Substitutions in a minibinder against a HicB-like antitoxin

Target, a HicB-like antitoxin domain-containing protein from Gammaproteobacteria: MFNYPAVASFDEESETYEITYRDFDNVHAVAYTEDDIELEASDILHAGLDEFISGKTLIPSPSPAQPGDFIVYLPVVSCLKIALHNAILETKTKKSVLARKMNLTSAQLERLVDINQSSKIDNLEQALYLLGYNISVSVYNENNS

Starting minibinder, 65 residues: MKLLKSENYSPEVLEILELIKKRKDSEAIELAEKFGIAIEDGDKIIFYIKDGDKKVIISFRLIKQ

A model of the two together, with the target as the first chain:
Amino acid sequence: MFNYPAVASFDEESETYEITYRDFDNVHAVAYTEDDIELEASDILHAGLDEFISGKTLIPSPSPAQPGDFIVYLPVVSCLKIALHNAILETKTKKSVLARKMNLTSAQLERLVDINQSSKIDNLEQALYLLGYNISVSVYNENNS
Amino acid sequence: MKLLKSENYSPEVLEILELIKKRKDSEAIELAEKFGIAIEDGDKIIFYIKDGDKKVIISFRLIKQ
């Protein structure tokens, strides 16, 4: 879904880890210890995605991980908000039109695409459905094939 | 939608399966995230839920109509 490969490189001169993303030119951070790499990577990814959402630009799909990469995972709610943001842009749907179809205020709709706010997955599913996307569910156990 | 054949699920897994059967997929996802370990797999989110000695796998996929 929206889990991005990241690279951490140690800079001997500064004695820090530089964190960069294959899919984003302007998303990078510095960690001072190995233990801080994942937190700093997650924080800067969140800030970068927030810039795409507020700037109303398409968020790129994750590239395949390369050897040495680590994956930064996002909560399911955040992944669905990113998907909704891109779906609104790709379908060229006015947010006011979508809000009206859902009986939401403009502020309530803005919360659905805001990764800094909590949202019910049910509302995200309804919005995505109206834009032509369905959530498909499969259930099985390890012993069934 | 295919369902598992096993009849001896935990109460947590049974609740998730009942929600899926009733087509309350968003509620099923919320519950699976609470009880499972979420893993990505391309266009899917996969939850692994330990159920006794077995592992139940619940996957969610976003599909364009």
């Amino acid at each position: 879904m929206f889990n991005y490969p990241a690279v951490a490189s140690f800079d001997e001169e500064s004695e820090t880890y530089e964190i960069t993303y294959r899919d984003f030119d302007n998303v990078h951070a510095v960690a001072y210890t190995e233990d801080d790499i994942e937190l700093e990577a997650s924080d800067i990814l969140h800030a970068g995605l927030d810039e795409f959402i507020s700037g109303k630009t398409l968020i790129p799909s994750p590239s395949p991980a390369q050897p040495g990469d680590f994956i930064v995972y996002l909560p399911v709610v955040s992944c669905l908000k990113i998907a909704l943001h891109n779906a609104i842009l790709e379908t060229k749907t006015k947010k006011s039109v979508l809000a009206r179809k859902m009986n939401l205020t403009s502020a309530q709709l803005e919360r659905l695409v805001d990764i800094n706010q909590s949202s019910k997955i049910d509302n995200l599913e309804q919005a995505l459905y109206l834009l032509g996307y369905n959530i498909s569910v499969s259930v099985y156990n390890e012993n069934n094939s | 939608m295919k369902l598992l054949k096993s009849e001896n699920y935990s109460p947590e897994v049974l609740e998730i399966l009942e929600l899926i059967k009733k087509r309350k997929d968003s509620e099923a996802i919320e519950l699976a995230e609470k009880f499972g370990i979420a893993i990505e797999d391309g266009d899917k989110i996969i939850f692994y839920i330990k159920d006794g000695d077995k592992k139940v796998i619940i996957s969610f996929r976003l599909i364009k109509q």

In the starting model, the binder's second strand paired with target residues Gly132 to Glu142 through backbone hydrogen bonds. Nonpolar binder side chains covered target Ile135, Val137 and Val139, while the binder's second helix lay against target Val76, Ile121 and Asp122. All structures and binding outcomes here were computed, not measured. Each mutant was made from, and compared with, the best binder so far, called the parent.

The first mutant combined p.Lys55His and p.Arg61Trp in the second strand, where the original residues paired with target Glu142 and Ser136, respectively. In this binder, the substitutions left predicted binding about the same and were not kept. His55 added hydrogen bonds to target Glu142 and Trp61 lay across target Ser136 to Ser138, but the extra contacts brought no evident benefit.

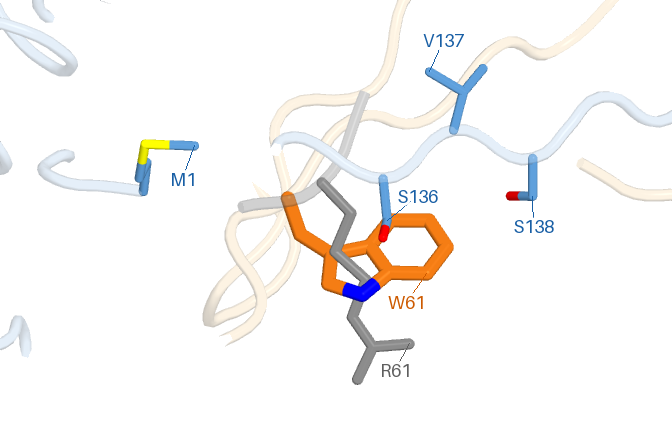
Substitution p.Arg61Trp, with the old side chain gray, the new one orange, and target Met1, Ser136, Val137 and Ser138 blue. The close-ups each come from a single predicted structure, whose polar contacts are dashed; only those that persist from model to model count as bonds in the text.

Next, p.Glu40Val changed a loop residue resting on target Asn3, and p.Ile63Val shortened a strand residue that paired with target Asn134 and touched Ser136. The mutant was predicted to bind much like the parent. Its placement on the target was uncertain, so new contacts could not be assigned.

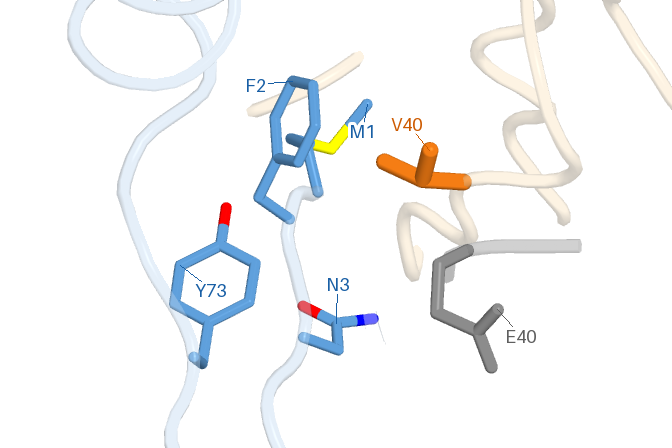
Substitution p.Glu40Val with target Met1, Phe2, Asn3 and Tyr73.

Substitutions p.Lys55His and p.Ser59Thr altered strand residues paired with target Glu142 and Ser138. This variant roughly kept its predicted affinity. No reliable pose emerged, although tolerance would fit contacts made largely through the backbone.

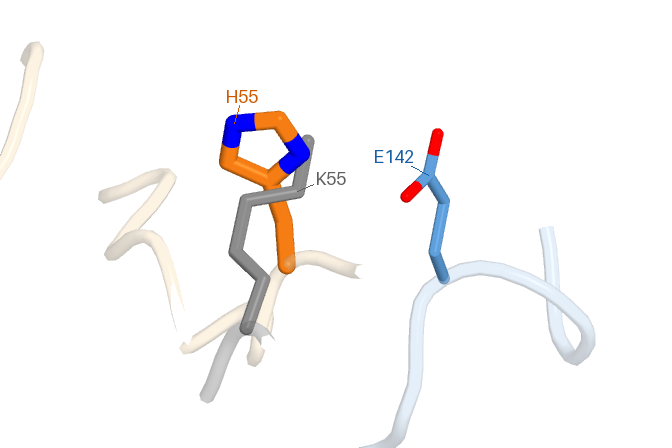
Substitution p.Lys55His with target Glu142.

In the second helix, p.Ile29Phe enlarged a residue packed against target Ile121 and Ile135, while p.Lys54Tyr replaced a strand residue that grazed target Asn143. With both included, the binder was expected to underperform the parent. The phenyl ring may have crowded the interface, but the geometry was uncertain and neither change was tested alone.

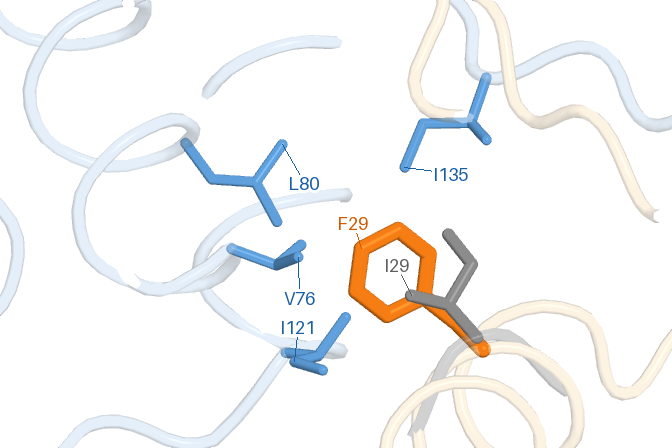
Substitution p.Ile29Phe with target Val76, Leu80, Ile121 and Ile135.

The single substitution p.Glu40Asn removed the charge from the loop residue touching target Asn3. It did not appreciably alter predicted binding. The pose was unresolved, but the result suggested that the parent did not depend on this carboxylate.

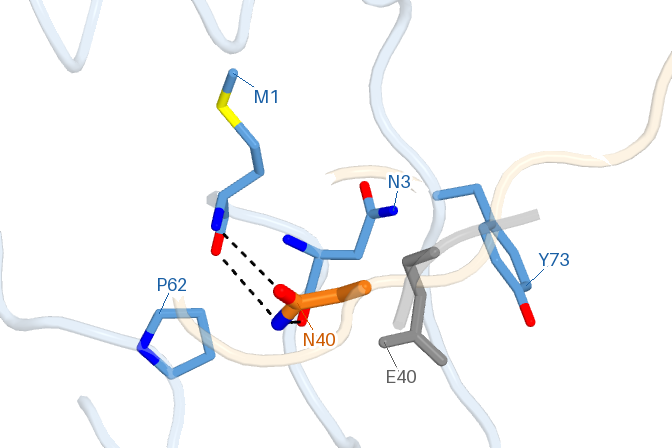
Substitution p.Glu40Asn with target Met1, Asn3, Pro62 and Tyr73.

Near the binder's C terminus, p.Leu62Val was paired with p.Gln65Lys. Leu62 had touched target Leu128 and Tyr133, and Gln65 had hydrogen-bonded to target Gly132 and Asn134. Relative to the parent, predicted binding was about the same. Neither side chain seemed essential, though the mutant could not be placed with confidence.

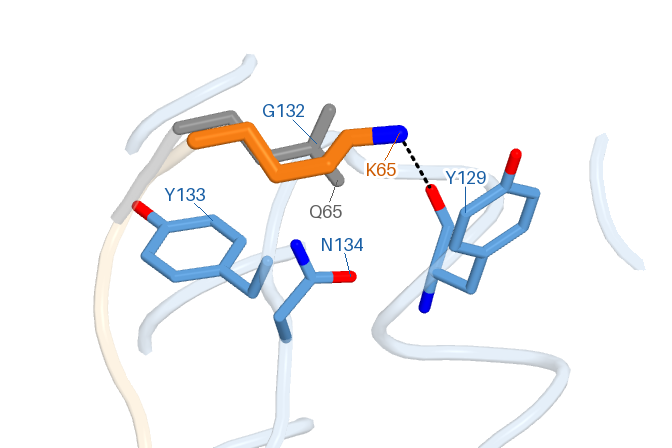
Substitution p.Gln65Lys with target Tyr129, Gly132, Tyr133 and Asn134.

Substitution p.Asp25Tyr replaced a helix residue lying on target Val137, near the like charge of target Glu125, and p.Ile58Leu changed a strand residue on target Val139. The variant lost predicted affinity and gave no dependable pose. Any relief of repulsion may have been outweighed by the loss of isoleucine, whose beta-branched shape suits a strand.

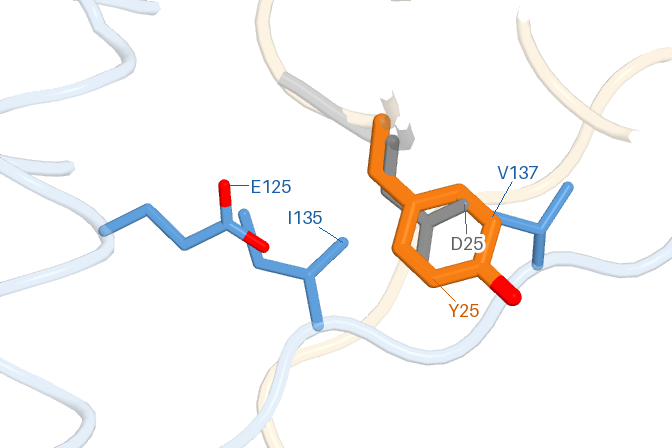
Substitution p.Asp25Tyr with target Glu125, Ile135 and Val137.

Two loop substitutions, p.Leu4Val and p.Gly42Ala, followed. Leu4 had covered target Val139 to Asn141, and Gly42 had shared a backbone hydrogen bond with target Met1. Carrying both, the binder was expected to fall behind the parent. Its arrangement was uncertain, but alanine may have hindered a loop conformation open to glycine.

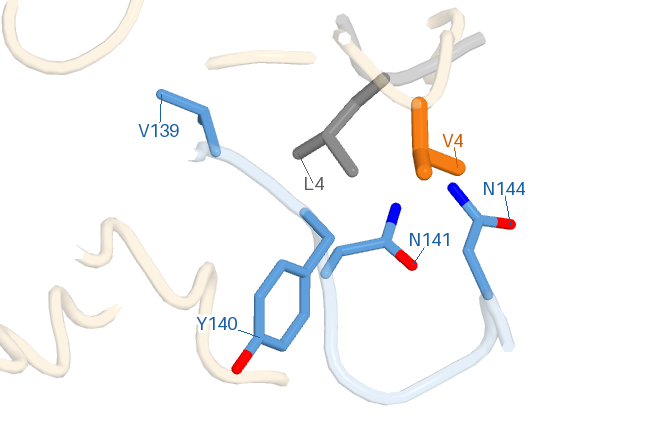
Substitution p.Leu4Val, laid onto the parent's pose, with target Val139, Tyr140, Asn141 and Asn144.

In the second strand, p.Ile58Asn and p.Arg61His replaced the residues packed on target Val139 and paired with target Ser136, respectively. In this binder, they reduced predicted binding. No trustworthy pose was obtained, but a polar amide would be a poor partner for the target's nonpolar valine.

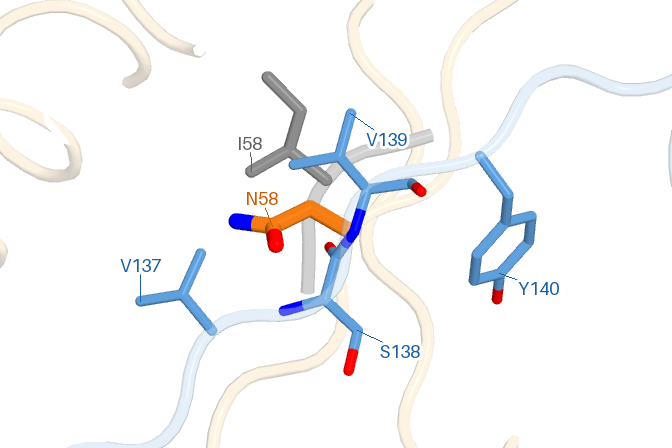
Substitution p.Ile58Asn, laid onto the parent's pose, with target Val137 to Tyr140.

Substitution p.Leu4Ile changed the loop contact with target Val139 to Asn141, and p.Ser26Asp changed a helix residue against target Ile121 and Asp122. The mutant was predicted to bind worse than the parent. Repulsion from target Asp122 and Glu125 was a plausible cause, although no firm pose was available to support it.

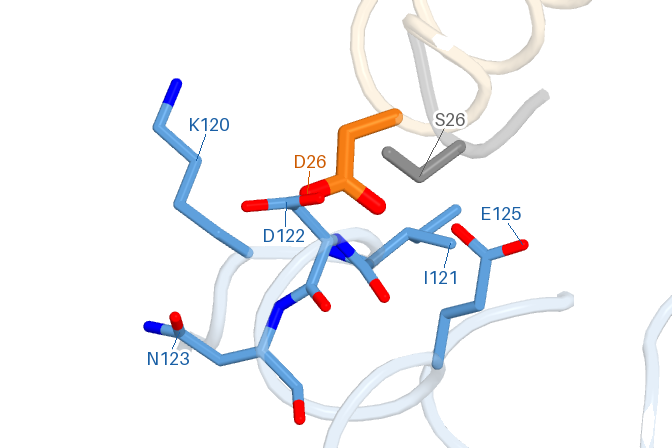
Substitution p.Ser26Asp, laid onto the parent's pose, with target Lys120, Ile121, Asp122 and Glu125.

Substitutions p.Leu4Pro and p.Asp25Phe revisited the loop residue on target Val139 to Asn141 and the helix residue on target Val137. The variant's predicted affinity stayed about level, and the starting design remained the parent. Phe25 packed on target Ile135 and Val137, whereas Pro4 made only faint contact, and binder Glu30 and Glu33 lost their hydrogen bonds to the target backbone. Gains and losses may have cancelled.

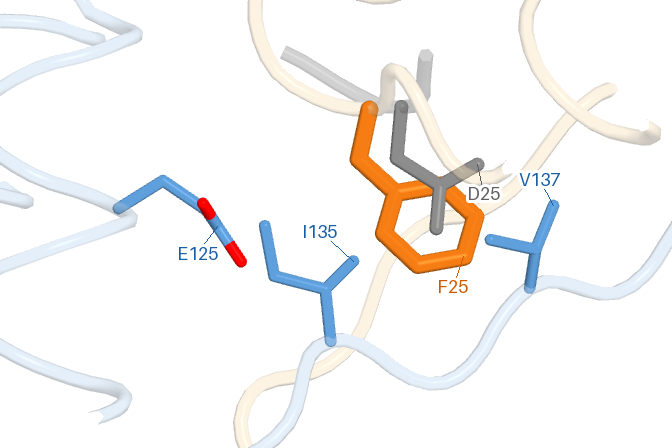
Substitution p.Asp25Phe with target Glu125, Ile135 and Val137.

Substitution p.Ile39Lys, at a loop position without steady target contact, was combined with p.Ile63Val, at the strand position beside target Asn134 and Ser136. With both included, the binder was expected to outbind the parent by a wide margin, and it became the new parent. Lys39 only brushed target Tyr73, and Val63 kept its backbone pairing but no longer packed on target Ser136. Elsewhere, binder Ile29 gained contact with target Val76 and Val137, while some other contacts lapsed. These shifts did not readily explain so large a gain. The earlier neutral mutant containing p.Ile63Val pointed toward Lys39 or the combination, without isolating either.

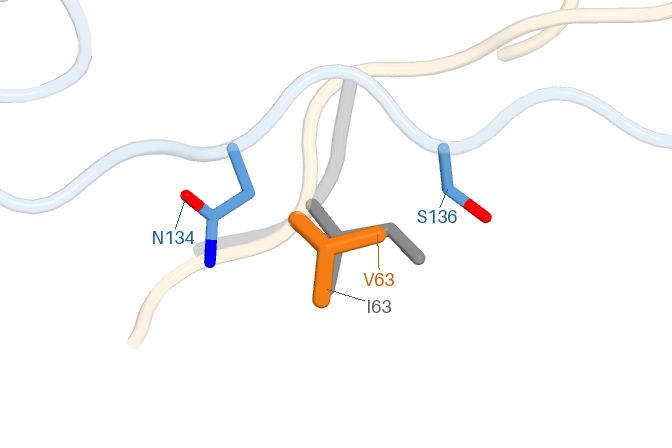
Substitution p.Ile63Val with target Asn134 and Ser136.

On its own, p.Phe60Val shrank a strand residue that had packed against target Met1, Val76, Ile135 and Val137. It boosted predicted binding and was carried forward. Val60 touched the target only lightly, while binder Ile29 gained contact with target Ile121. The smaller, strand-favoring side chain may have let the neighboring helix settle more comfortably.

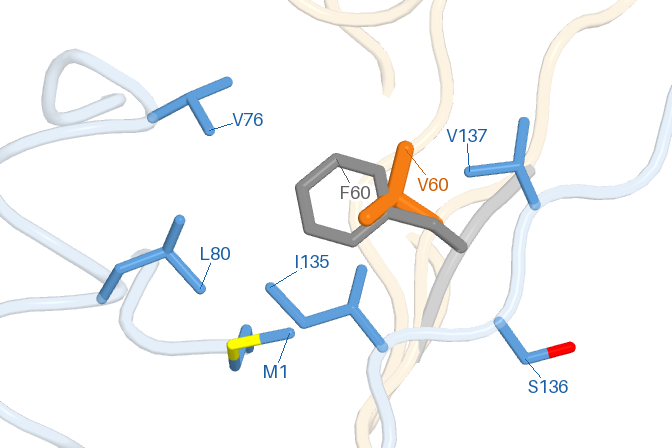
Substitution p.Phe60Val with target Met1, Val76, Leu80 and Ile135 to Val137.

The next mutant carried p.Ser26Tyr and p.Ala38Lys. Ser26 had hydrogen-bonded to target Asp122 and Glu125, and loop residue Ala38 had rested on target Tyr73. Relative to the parent, predicted binding was worse. Tyr26 reached target Ile135 but lost the serine's hydrogen bonds, while Lys38 bonded to the backbone of target Leu74. The acidic patch probably suited a small hydroxyl side chain better, though the two effects were not separated.

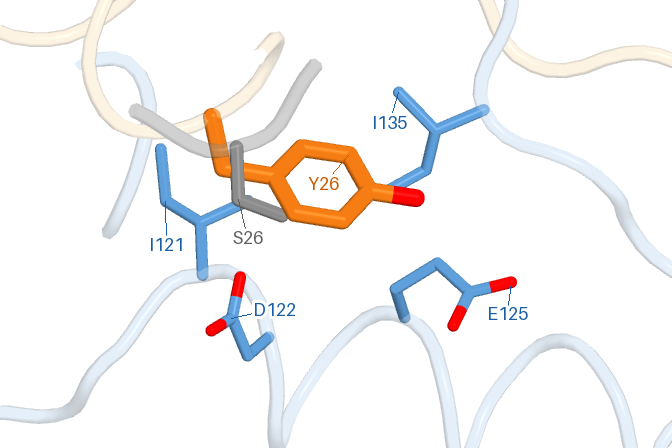
Substitution p.Ser26Tyr with target Ile121, Asp122, Glu125 and Ile135.

In the first strand, p.Phe47Ile replaced a ring lying against target Val76. The variant lost predicted affinity. Ile47 made no lasting target contact, and binder Glu40 lost a hydrogen bond to target Tyr73. Isoleucine was apparently too short to reach the nonpolar surface that the ring had covered.

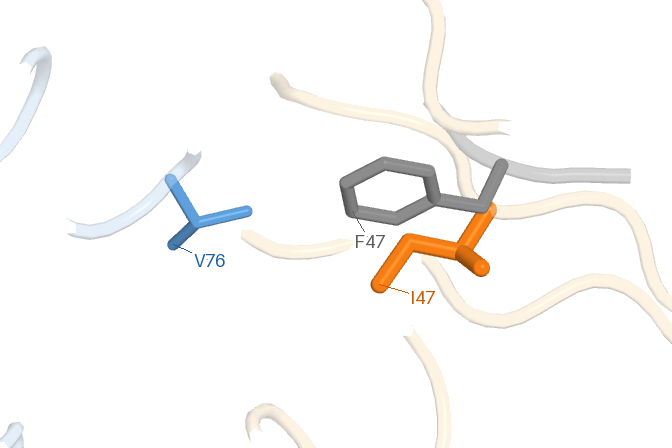
Substitution p.Phe47Ile with target Val76.

Substitution p.Lys2Ile changed a residue that skimmed target Val139 and Tyr140, and p.Ile45Ser changed a first-strand residue packed on target Met1, Val76 and Cys79. With both present, the binder was expected to outbind the parent, which it replaced. Ser45 hydrogen-bonded to the backbone of target Met1, which lost its bond to binder Gly42. Ile2 itself made little contact, but the flanking binder residues, Met1 and Leu3, formed new backbone hydrogen bonds along target Val137 and Val139. This added pairing may have driven the gain, although neither substitution could be credited alone.

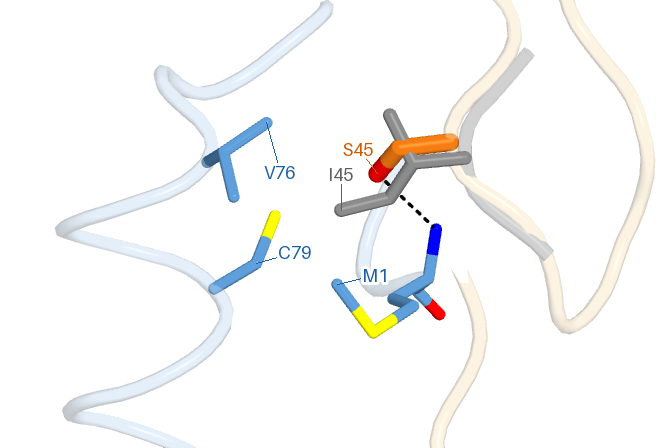
Substitution p.Ile45Ser with target Met1, Val76 and Cys79.

Substitution p.Ile29Phe was then combined with p.Lys55Arg. Ile29 had contacted target Val76, Ile121 and Val137, and Lys55 had formed a salt bridge with target Glu142. In this binder, the pair reduced predicted binding. Arg55 preserved the salt bridge, but Phe29 packed on target Met1, Val76 and Leu80, and binder Phe47 lost contact with target Val76. Together with the earlier Phe29 mutant, this suggested that the ring fitted poorly in isoleucine's place.

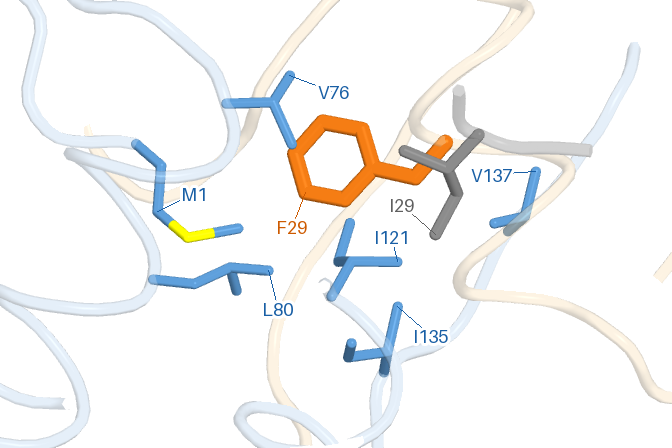
Substitution p.Ile29Phe with target Met1, Val76, Leu80, Ile121 and Val137.

Substitution p.Glu30Val altered a helix residue in marginal contact with target Ile121, and p.Ser45Met replaced the serine bonded to target Met1. The mutant was predicted to bind about as well as the parent and was not kept. Met45 restored packing on target Met1, Val76 and Cys79, and binder Gly42 regained its backbone bond. These gains may have offset the loss of the serine's hydrogen bond and of packing elsewhere.

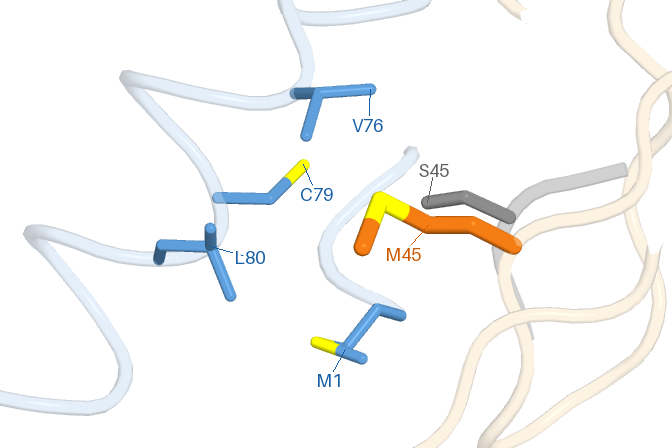
Substitution p.Ser45Met with target Met1, Val76, Cys79 and Leu80.

The best design carried p.Lys2Ile, p.Ile39Lys, p.Ile45Ser, p.Phe60Val and p.Ile63Val. It was predicted to bind far better than the starting design, and its interface was modelled with confidence.

Final sequence: MILLKSENYSPEVLEILELIKKRKDSEAIELAEKFGIAKEDGDKSIFYIKDGDKKVIISVRLVKQ

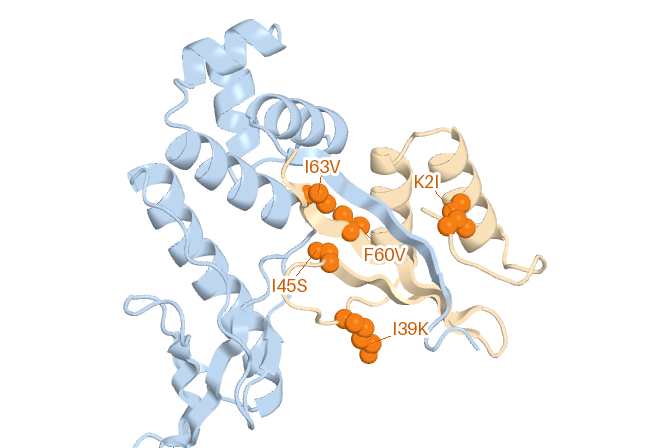
The final complex, with the target pale blue, the binder pale orange and the substituted side chains as orange spheres.

Overall, the predictions favored a binder that paired its backbone with target Gly132 to Glu142, using the alternating positions from 55 to 65 and, near the N terminus, positions 1 and 3. Nonpolar side chains flanked this pairing: binder Leu4, Leu17 and Ile58 on target Val139, binder Ile20 on target Val137, and binder Ile29 among target Val76, Ile121 and Val137. The clearest preferences, from single substitutions, were for a compact valine over phenylalanine at binder position 60 and for an aromatic ring over isoleucine at 47. The favored polar contacts included a small hydrogen-bond donor at position 26 beside target Asp122 and a lysine at 55 beside target Glu142, although histidine was tolerated there in the starting design. Lys39 with Val63, and Ile2 with Ser45, were supported as pairs, and position 45 also accepted methionine.

The predictions argued against phenylalanine at binder position 29, aspartate or tyrosine at 26, and replacement of Ile58 or Gly42, with the caveat that each was tested alongside another change. Added contact alone did not reliably improve predicted binding, and the models appeared to favor side chains sized to cover the target's nonpolar surface without displacing their neighbors.